Client: The target is a stress-response A/B barrel domain-containing protein from the PVC group.

Target sequence: MNAKSTALAGLACLLTGCTTMRNSTTTEKPMIVHSVFFKLKHDKGSQAEAGFLAQAAELSGIPGVENFQTLKETSPKNNFDFGLSMEFADQAAYDGYNTHPDHVRFVQEVWLKEVVEFQEIDYVPIAD

Starting nanobody, numbered sequentially along the chain: QVQLQESGGGLVMTGGSLRLSCAVSGRTSSIYLIAWFRQAPGKEREFVSGMFWDSGITYSADSVKDRFTISRDKTKNTVYLQMNSLKPEDTAVYYCAANDSGYFNPDNLEGLFDYWGQGTQVTVSS

The predicted pose of the binder on its target:
Amino acid sequence: MNAKSTALAGLACLLTGCTTMRNSTTTEKPMIVHSVFFKLKHDKGSQAEAGFLAQAAELSGIPGVENFQTLKETSPKNNFDFGLSMEFADQAAYDGYNTHPDHVRFVQEVWLKEVVEFQEIDYVPIAD
Amino acid sequence: QVQLQESGGGLVMTGGSLRLSCAVSGRTSSIYLIAWFRQAPGKEREFVSGMFWDSGITYSADSVKDRFTISRDKTKNTVYLQMNSLKPEDTAVYYCAANDSGYFNPDNLEGLFDYWGQGTQVTVSS
């Protein structure tokens, strides 16, 4: 019975920070990564902090939002505590999110009242 | 760079209205925040009303939130400040300002804004 050991080829993976081989070369549409890093006025570990993050997670239900994440910062290099990350297929999807009533209400009624400071950065893949 | 030019200032009676305009030119696609500030004689410049450019979400100082409305026309790259129920204490030079950094801190001073117009005088008489 063959044990499928690709014995010492595993060593080459160690030398190069190996990942699985490139699966395939596909042309992907540019997508927009929307990120925001922020600090809350709430005490760390408080119920108010958890409540804010739960309300922020509801933004994932807005049409066009993909790969939504609520993130905790682990770096001591800045003043932020959390991040939100999400993706849009194109500018039209992002614009729809940005002006969506649920997003506008969340920003006006929750975000601007509870966030001490924030930095927004958007990305697209570098392409030809 | 971004260039800003205010207009629409003038003399108005107490209780009157004025609409200020701010024409925006240059690299207008990079604008993140746009706001109105004012400076009365002998006082520090203070925030009046602002907007997140792309979403249209607005935020205003408590002293004016019920009387002043910021708005924009993105097709004309123009921002407006509609001022109603004007009072003598609203007398000031009004400035349009812009930020392209993506940073926001409501407790920070006017230092968030790197681009400024030259100002337009508003005088409210009794």

Consultant: All the structures and binding effects here are predicted by computer, not measured in a laboratory.

Client: In the first round, could S55→H in CDR2 and Y103→Q in CDR3 cost the binder some grip?

Consultant: Yes, the predicted grip loosens. H55 meets target N98 as serine does. But Y103 lies along the target's E117, F118 and Q119 and hydrogen-bonds to E117, whereas glutamine only bonds to Q119. Binder G102 also loses its bond to Q119. Losing the ring may matter, though either substitution could be responsible.

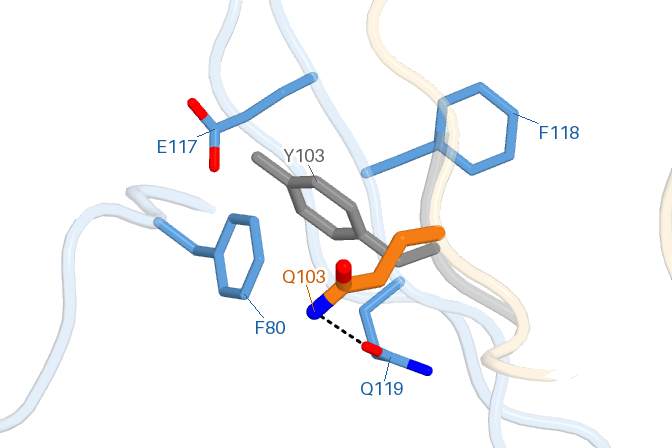
Y103→Q beside target E117, F118 and Q119, with the old side chain gray, the new one orange and target residues blue. Dashes in these pictures mark polar contacts in a single prediction; some don't hold up in repeat predictions, and the text doesn't count them.

Client: Does S55→G with F104→P in CDR3 make a better binder than the incumbent, our best so far?

Consultant: No, a far poorer one is predicted, with no reliable placement on the target. In the incumbent, S55 touches target N98, while F104 rests against target L112 and F118 and pairs backbones with F118. Proline lacks both the aromatic ring and a backbone NH, making it the likelier culprit.

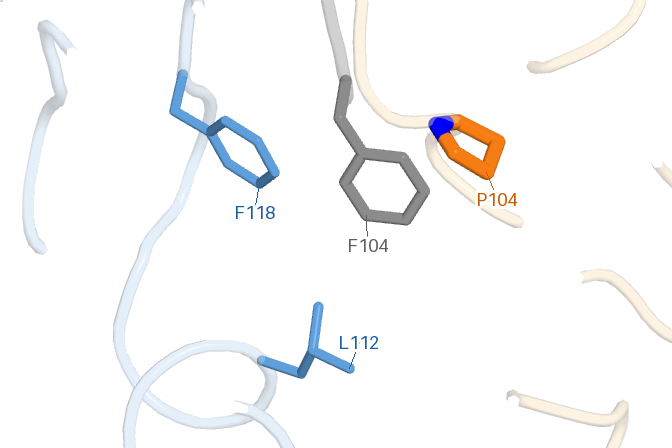
F104→P overlaid on the earlier design's pose, with target L112 and F118.

Client: Would S101→D in CDR3 help or hurt?

Consultant: It is predicted to hurt badly. S101 makes a backbone hydrogen bond with target Q119, and the variant finds no convincing pose. Perhaps a negative charge is unwelcome near a strand carrying the target's E117 and E120.

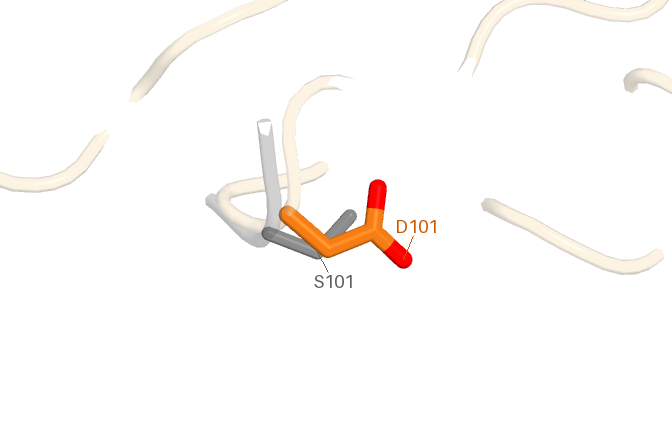
S101→D overlaid on the earlier design's pose, with no target residue near enough to draw.

Client: With Y32→F in CDR1 and D54→S in CDR2, does the variant bind less well?

Consultant: No, it is predicted to bind better, and becomes the incumbent. F32 gives up tyrosine's hydrogen bond to target E120 but still leans on that residue and now meets F118 too. S54 settles against target N98, which aspartate only grazes. Closer packing may explain the gain, but the credit cannot be divided.

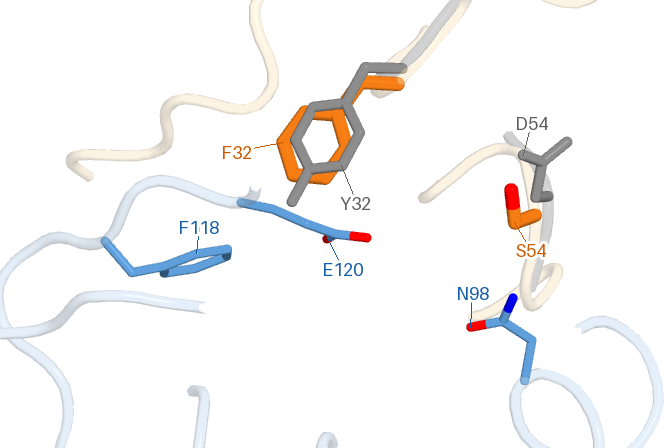
Y32→F and D54→S with target N98, F118 and E120.

Client: What's the effect of G102→R in CDR3?

Consultant: Negative, and strongly so in the prediction. Arginine keeps glycine's backbone pairing with target E120, adds a backbone bond to Q119 and forms salt bridges with E120 and D122. Binder S54 also gains a bond to target N98. These contacts don't explain the loss; possibly the loop needs glycine's flexibility.

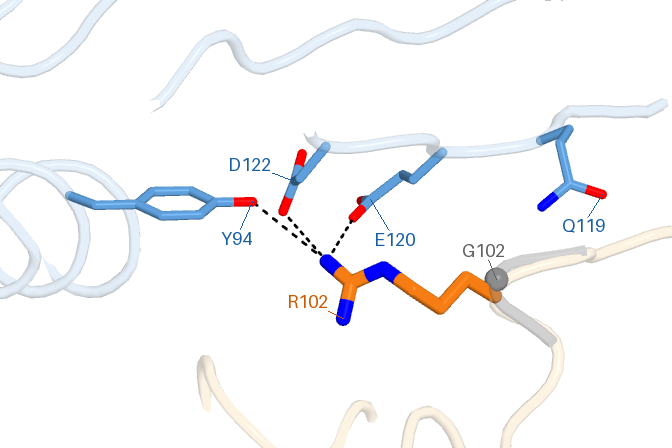
G102→R with target Q119, E120 and D122.

Client: Could S55→Q on its own weaken the hold?

Consultant: Yes, the modelled hold weakens. Both side chains touch target N98, so the contacts offer no clear reason. The longer one brings no new partner.

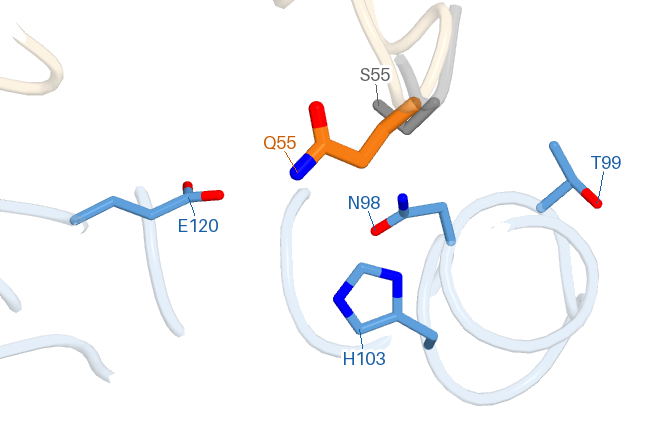
S55→Q with target N98, T99 and H103.

Client: Is the version with S55→N and Y103→R better than the incumbent?

Consultant: No, it is predicted to be poorer. N55 still meets target N98, and binder P106 gains contact with target V116. R103 forms a salt bridge with target E117 but gives up tyrosine's packing along E117 to Q119. Charge pairing may be a poor trade for the ring, although N55 could share the blame.

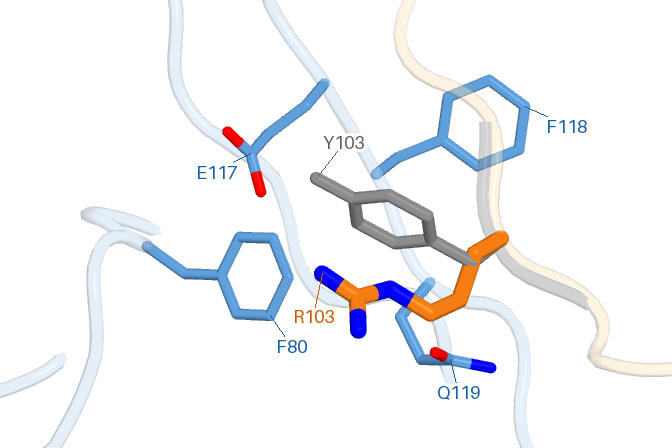
Y103→R with target E117, F118 and Q119.

Client: Would I57→Y in CDR2, together with F104→W, help or hurt?

Consultant: Hurt, according to the prediction. I57 fits against the target's helical V104, V107 and Q108. Tyrosine adds a hydrogen bond to the backbone of V104 but loses Q108. Binder W104 holds target F118 but lacks phenylalanine's contact with L112. Both substitutions shed packing, so neither can be singled out.

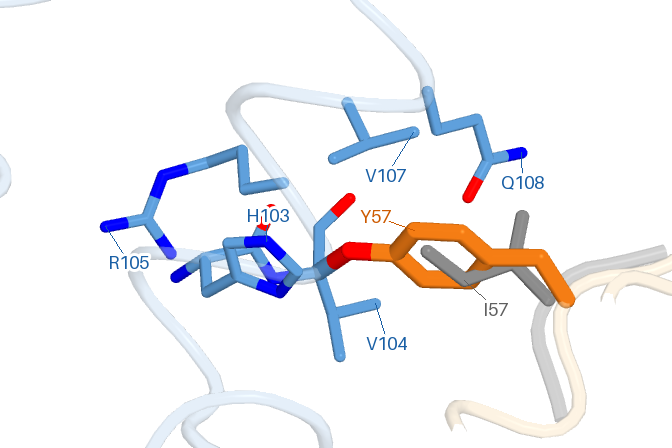
I57→Y with target V104, V107 and Q108.

Client: Does the F32→H, S54→N variant bind less well than the incumbent?

Consultant: Yes, far less well in the model. H32 stays against target E120 but loses F118, and N54 only brushes target N98 and T99. The packing gained with F32 and S54 disappears, suggesting that a nonpolar ring, a small residue at 54, or both are useful.

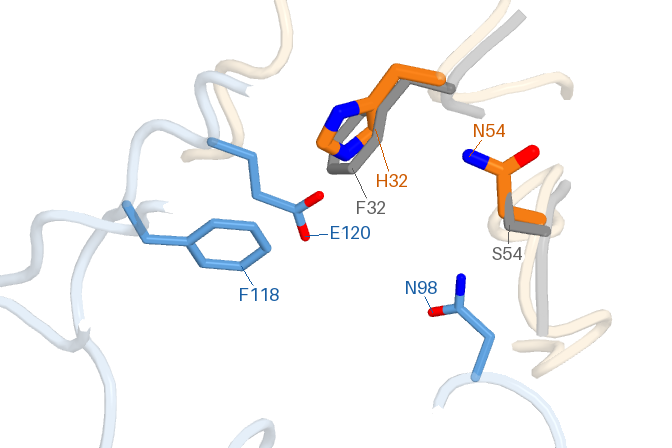
F32→H and S54→N with target N98, F118 and E120.

Client: What's the effect of F52→Y in CDR2 with F104→I?

Consultant: Negative, by a large predicted margin. Both phenylalanines cover target L112 and F118. Y52 hardly reaches F118, and I104 keeps F118 but loses L112. The binder shifts, and its I57 leaves target Q108. This hydrophobic patch may tolerate an added hydroxyl or a smaller side chain poorly.

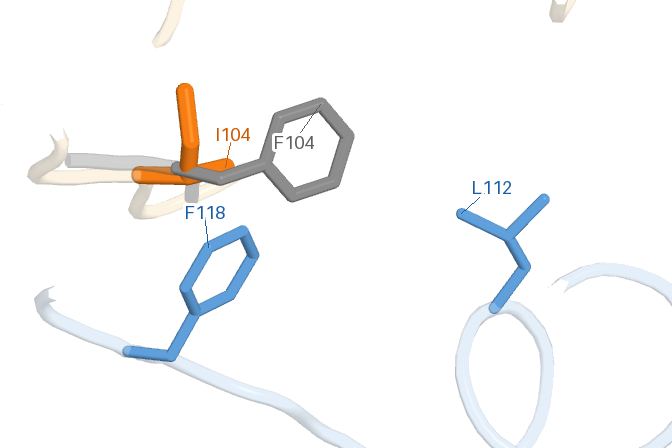
F104→I with target L112 and F118.

Client: Could N105→R in CDR3 cost any grip?

Consultant: No, the predicted grip stays about the same, and the incumbent keeps N105. Either side chain lies against target E117, and arginine forms no salt bridge despite the opposite charges.

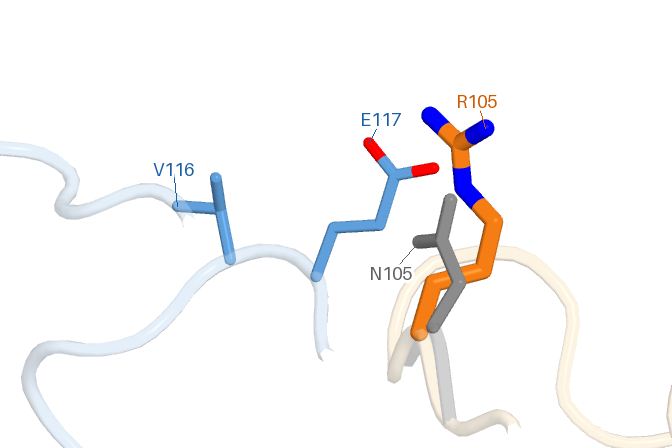
N105→R with target V116 and E117.

Client: Does P106→R in CDR3 give a better binder?

Consultant: Yes, it is predicted to be better, and is carried forward. Proline only skims target V116. Arginine rests against it, pairs backbones with it, and hydrogen-bonds to the backbone of target L112 and V115. Replacing proline frees a backbone NH, which plausibly extends the loop's pairing along the target's strand.

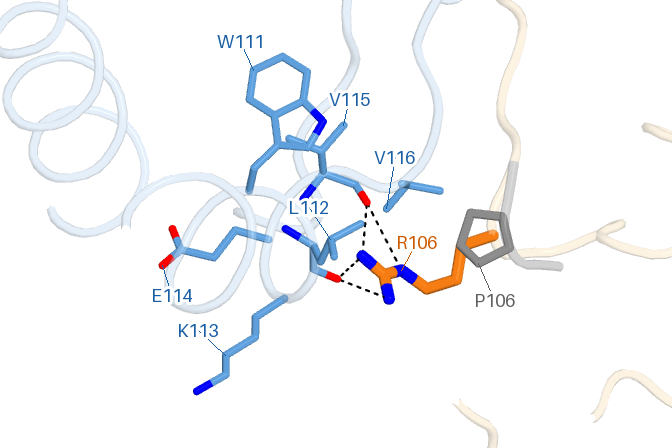
P106→R with target L112, V115 and V116.

Client: Would F104→W with L109→P, both in CDR3, help or hurt?

Consultant: They are predicted to help, and both join the incumbent. By this stage F104 contacts only target F118. The broader tryptophan spans L112, V116 and F118 and keeps the backbone bond. Binder residue 109 has no lasting target contact either way, though proline might stiffen the loop. Tryptophan's earlier pairing with Y57 does worse, so context seems to matter.

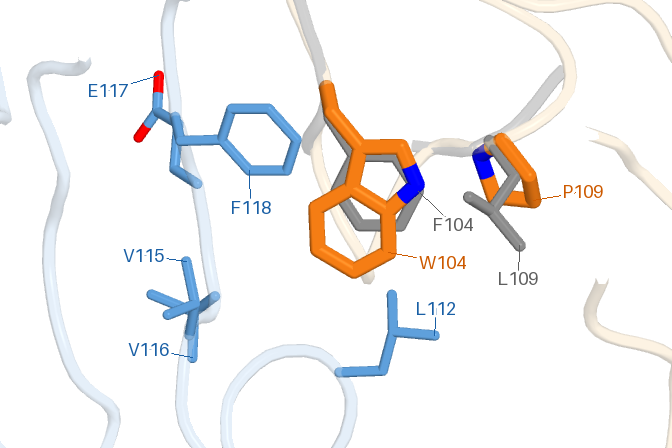
F104→W and L109→P with target L112, V116 and F118.

Client: Does the F32→V variant bind less well?

Consultant: Yes, weaker binding is expected. Phenylalanine reaches target F118 and E120, while valine scarcely meets E120. Being hydrophobic is apparently not enough without the ring's reach.

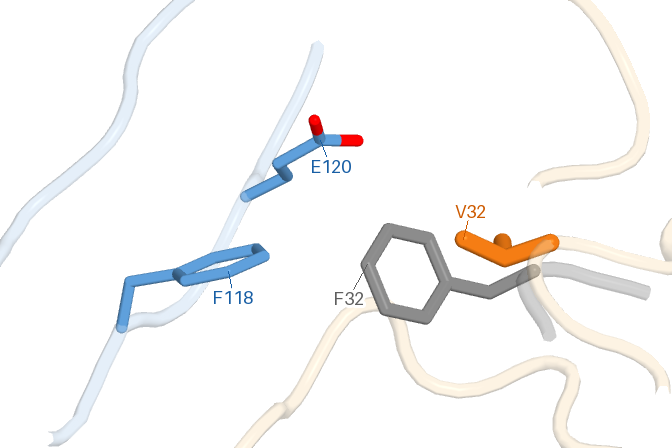
F32→V with target F118 and E120.

Client: What's the effect of F32→I with S101→T?

Consultant: Negative, the prediction says. T101 preserves the backbone bond to target Q119, but I32 loses the ring's contacts with F118 and E120 and makes no steady ones of its own. That echoes valine and points toward position 32, without clearing threonine.

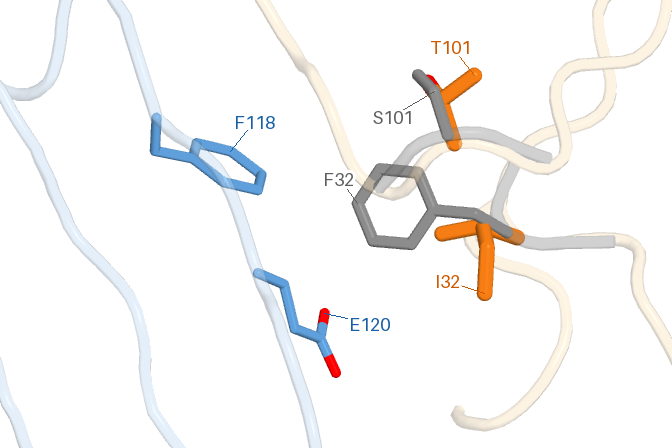
S101→T and F32→I with target F118 and E120.

Client: Could G102→S with W104→F loosen the grip?

Consultant: Yes, the computed grip loosens. S102 keeps the backbone bonds to target Q119 and E120 and adds contact with E120, but F104 loses target L112 and V116. Binder S54 and R106 gain bonds to target N98 and the K113 backbone respectively, while R106 nears the like-charged target K41. The smaller ring is a plausible cause, though serine may contribute.

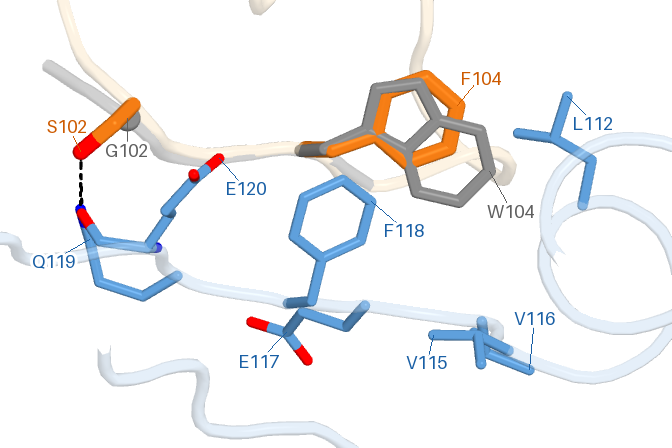
W104→F and G102→S with target L112, V116, F118 and E120.

Client: Is the W104→H version better than the incumbent?

Consultant: No, it is predicted to be poorer. Histidine keeps the packing and backbone bond with target F118 but loses L112 and V116. Binder R106 again bonds to the backbone of target K113 and approaches K41. This lone substitution supports the idea that tryptophan's broad nonpolar face matters.

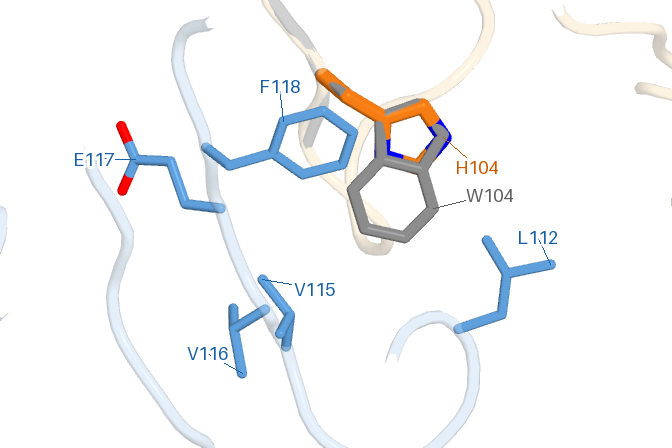
W104→H with target L112, V116 and F118.

Client: Would I57→F help or hurt?

Consultant: Hurt, in the model, so I57 stays. Phenylalanine keeps target V107 and Q108 and gains L112, but loses V104. Like tyrosine, it gives up part of isoleucine's footprint, suggesting that the branched side chain fits this helix better.

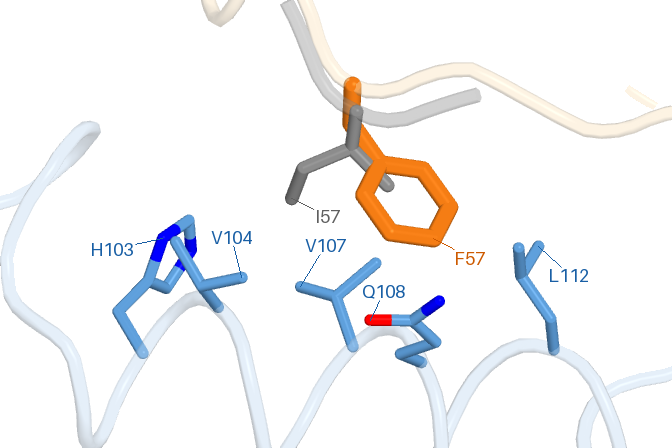
I57→F with target V104, V107, Q108 and L112.

Client: Which design is best overall?

Consultant: The one carrying Y32→F, D54→S, F104→W, P106→R and L109→P. It is predicted to bind far better than the start, with a confidently modelled interface.

Its sequence is: QVQLQESGGGLVMTGGSLRLSCAVSGRTSSIFLIAWFRQAPGKEREFVSGMFWSSGITYSADSVKDRFTISRDKTKNTVYLQMNSLKPEDTAVYYCAANDSGYWNRDNPEGLFDYWGQGTQVTVSS

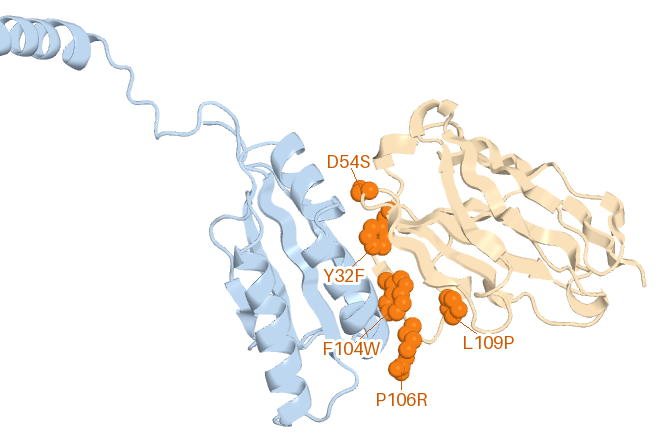
The whole final complex, with the target pale blue, the binder pale orange and side chains that differ from the start as orange spheres.

Client: What does this target want from a binder?

Consultant: The predictions favor a CDR3 that pairs its backbone with the target's V116 to E120 strand, through binder S101, G102, W104 and R106. Glycine suits 102, and arginine outdoes proline at 106, perhaps partly by freeing the backbone.

They also favor aromatic cover around target L112 and F118, from binder F32, F52 and W104, with Y59 also meeting L112. Binder Y103 supplies a ring and a hydrogen bond at target E117. Against the target's helices, branched I57 and small serines at 54 and 55 fare best, although S54 and Y103 are only ever varied alongside other substitutions.

The predictions argue against aspartate at binder position 101, short aliphatic side chains at 32, rings at 57, and proline or smaller side chains at 104. Nor do they reward simply matching the target's acidic residues with arginine: at 102, 103 and 105, no such variant improves predicted binding.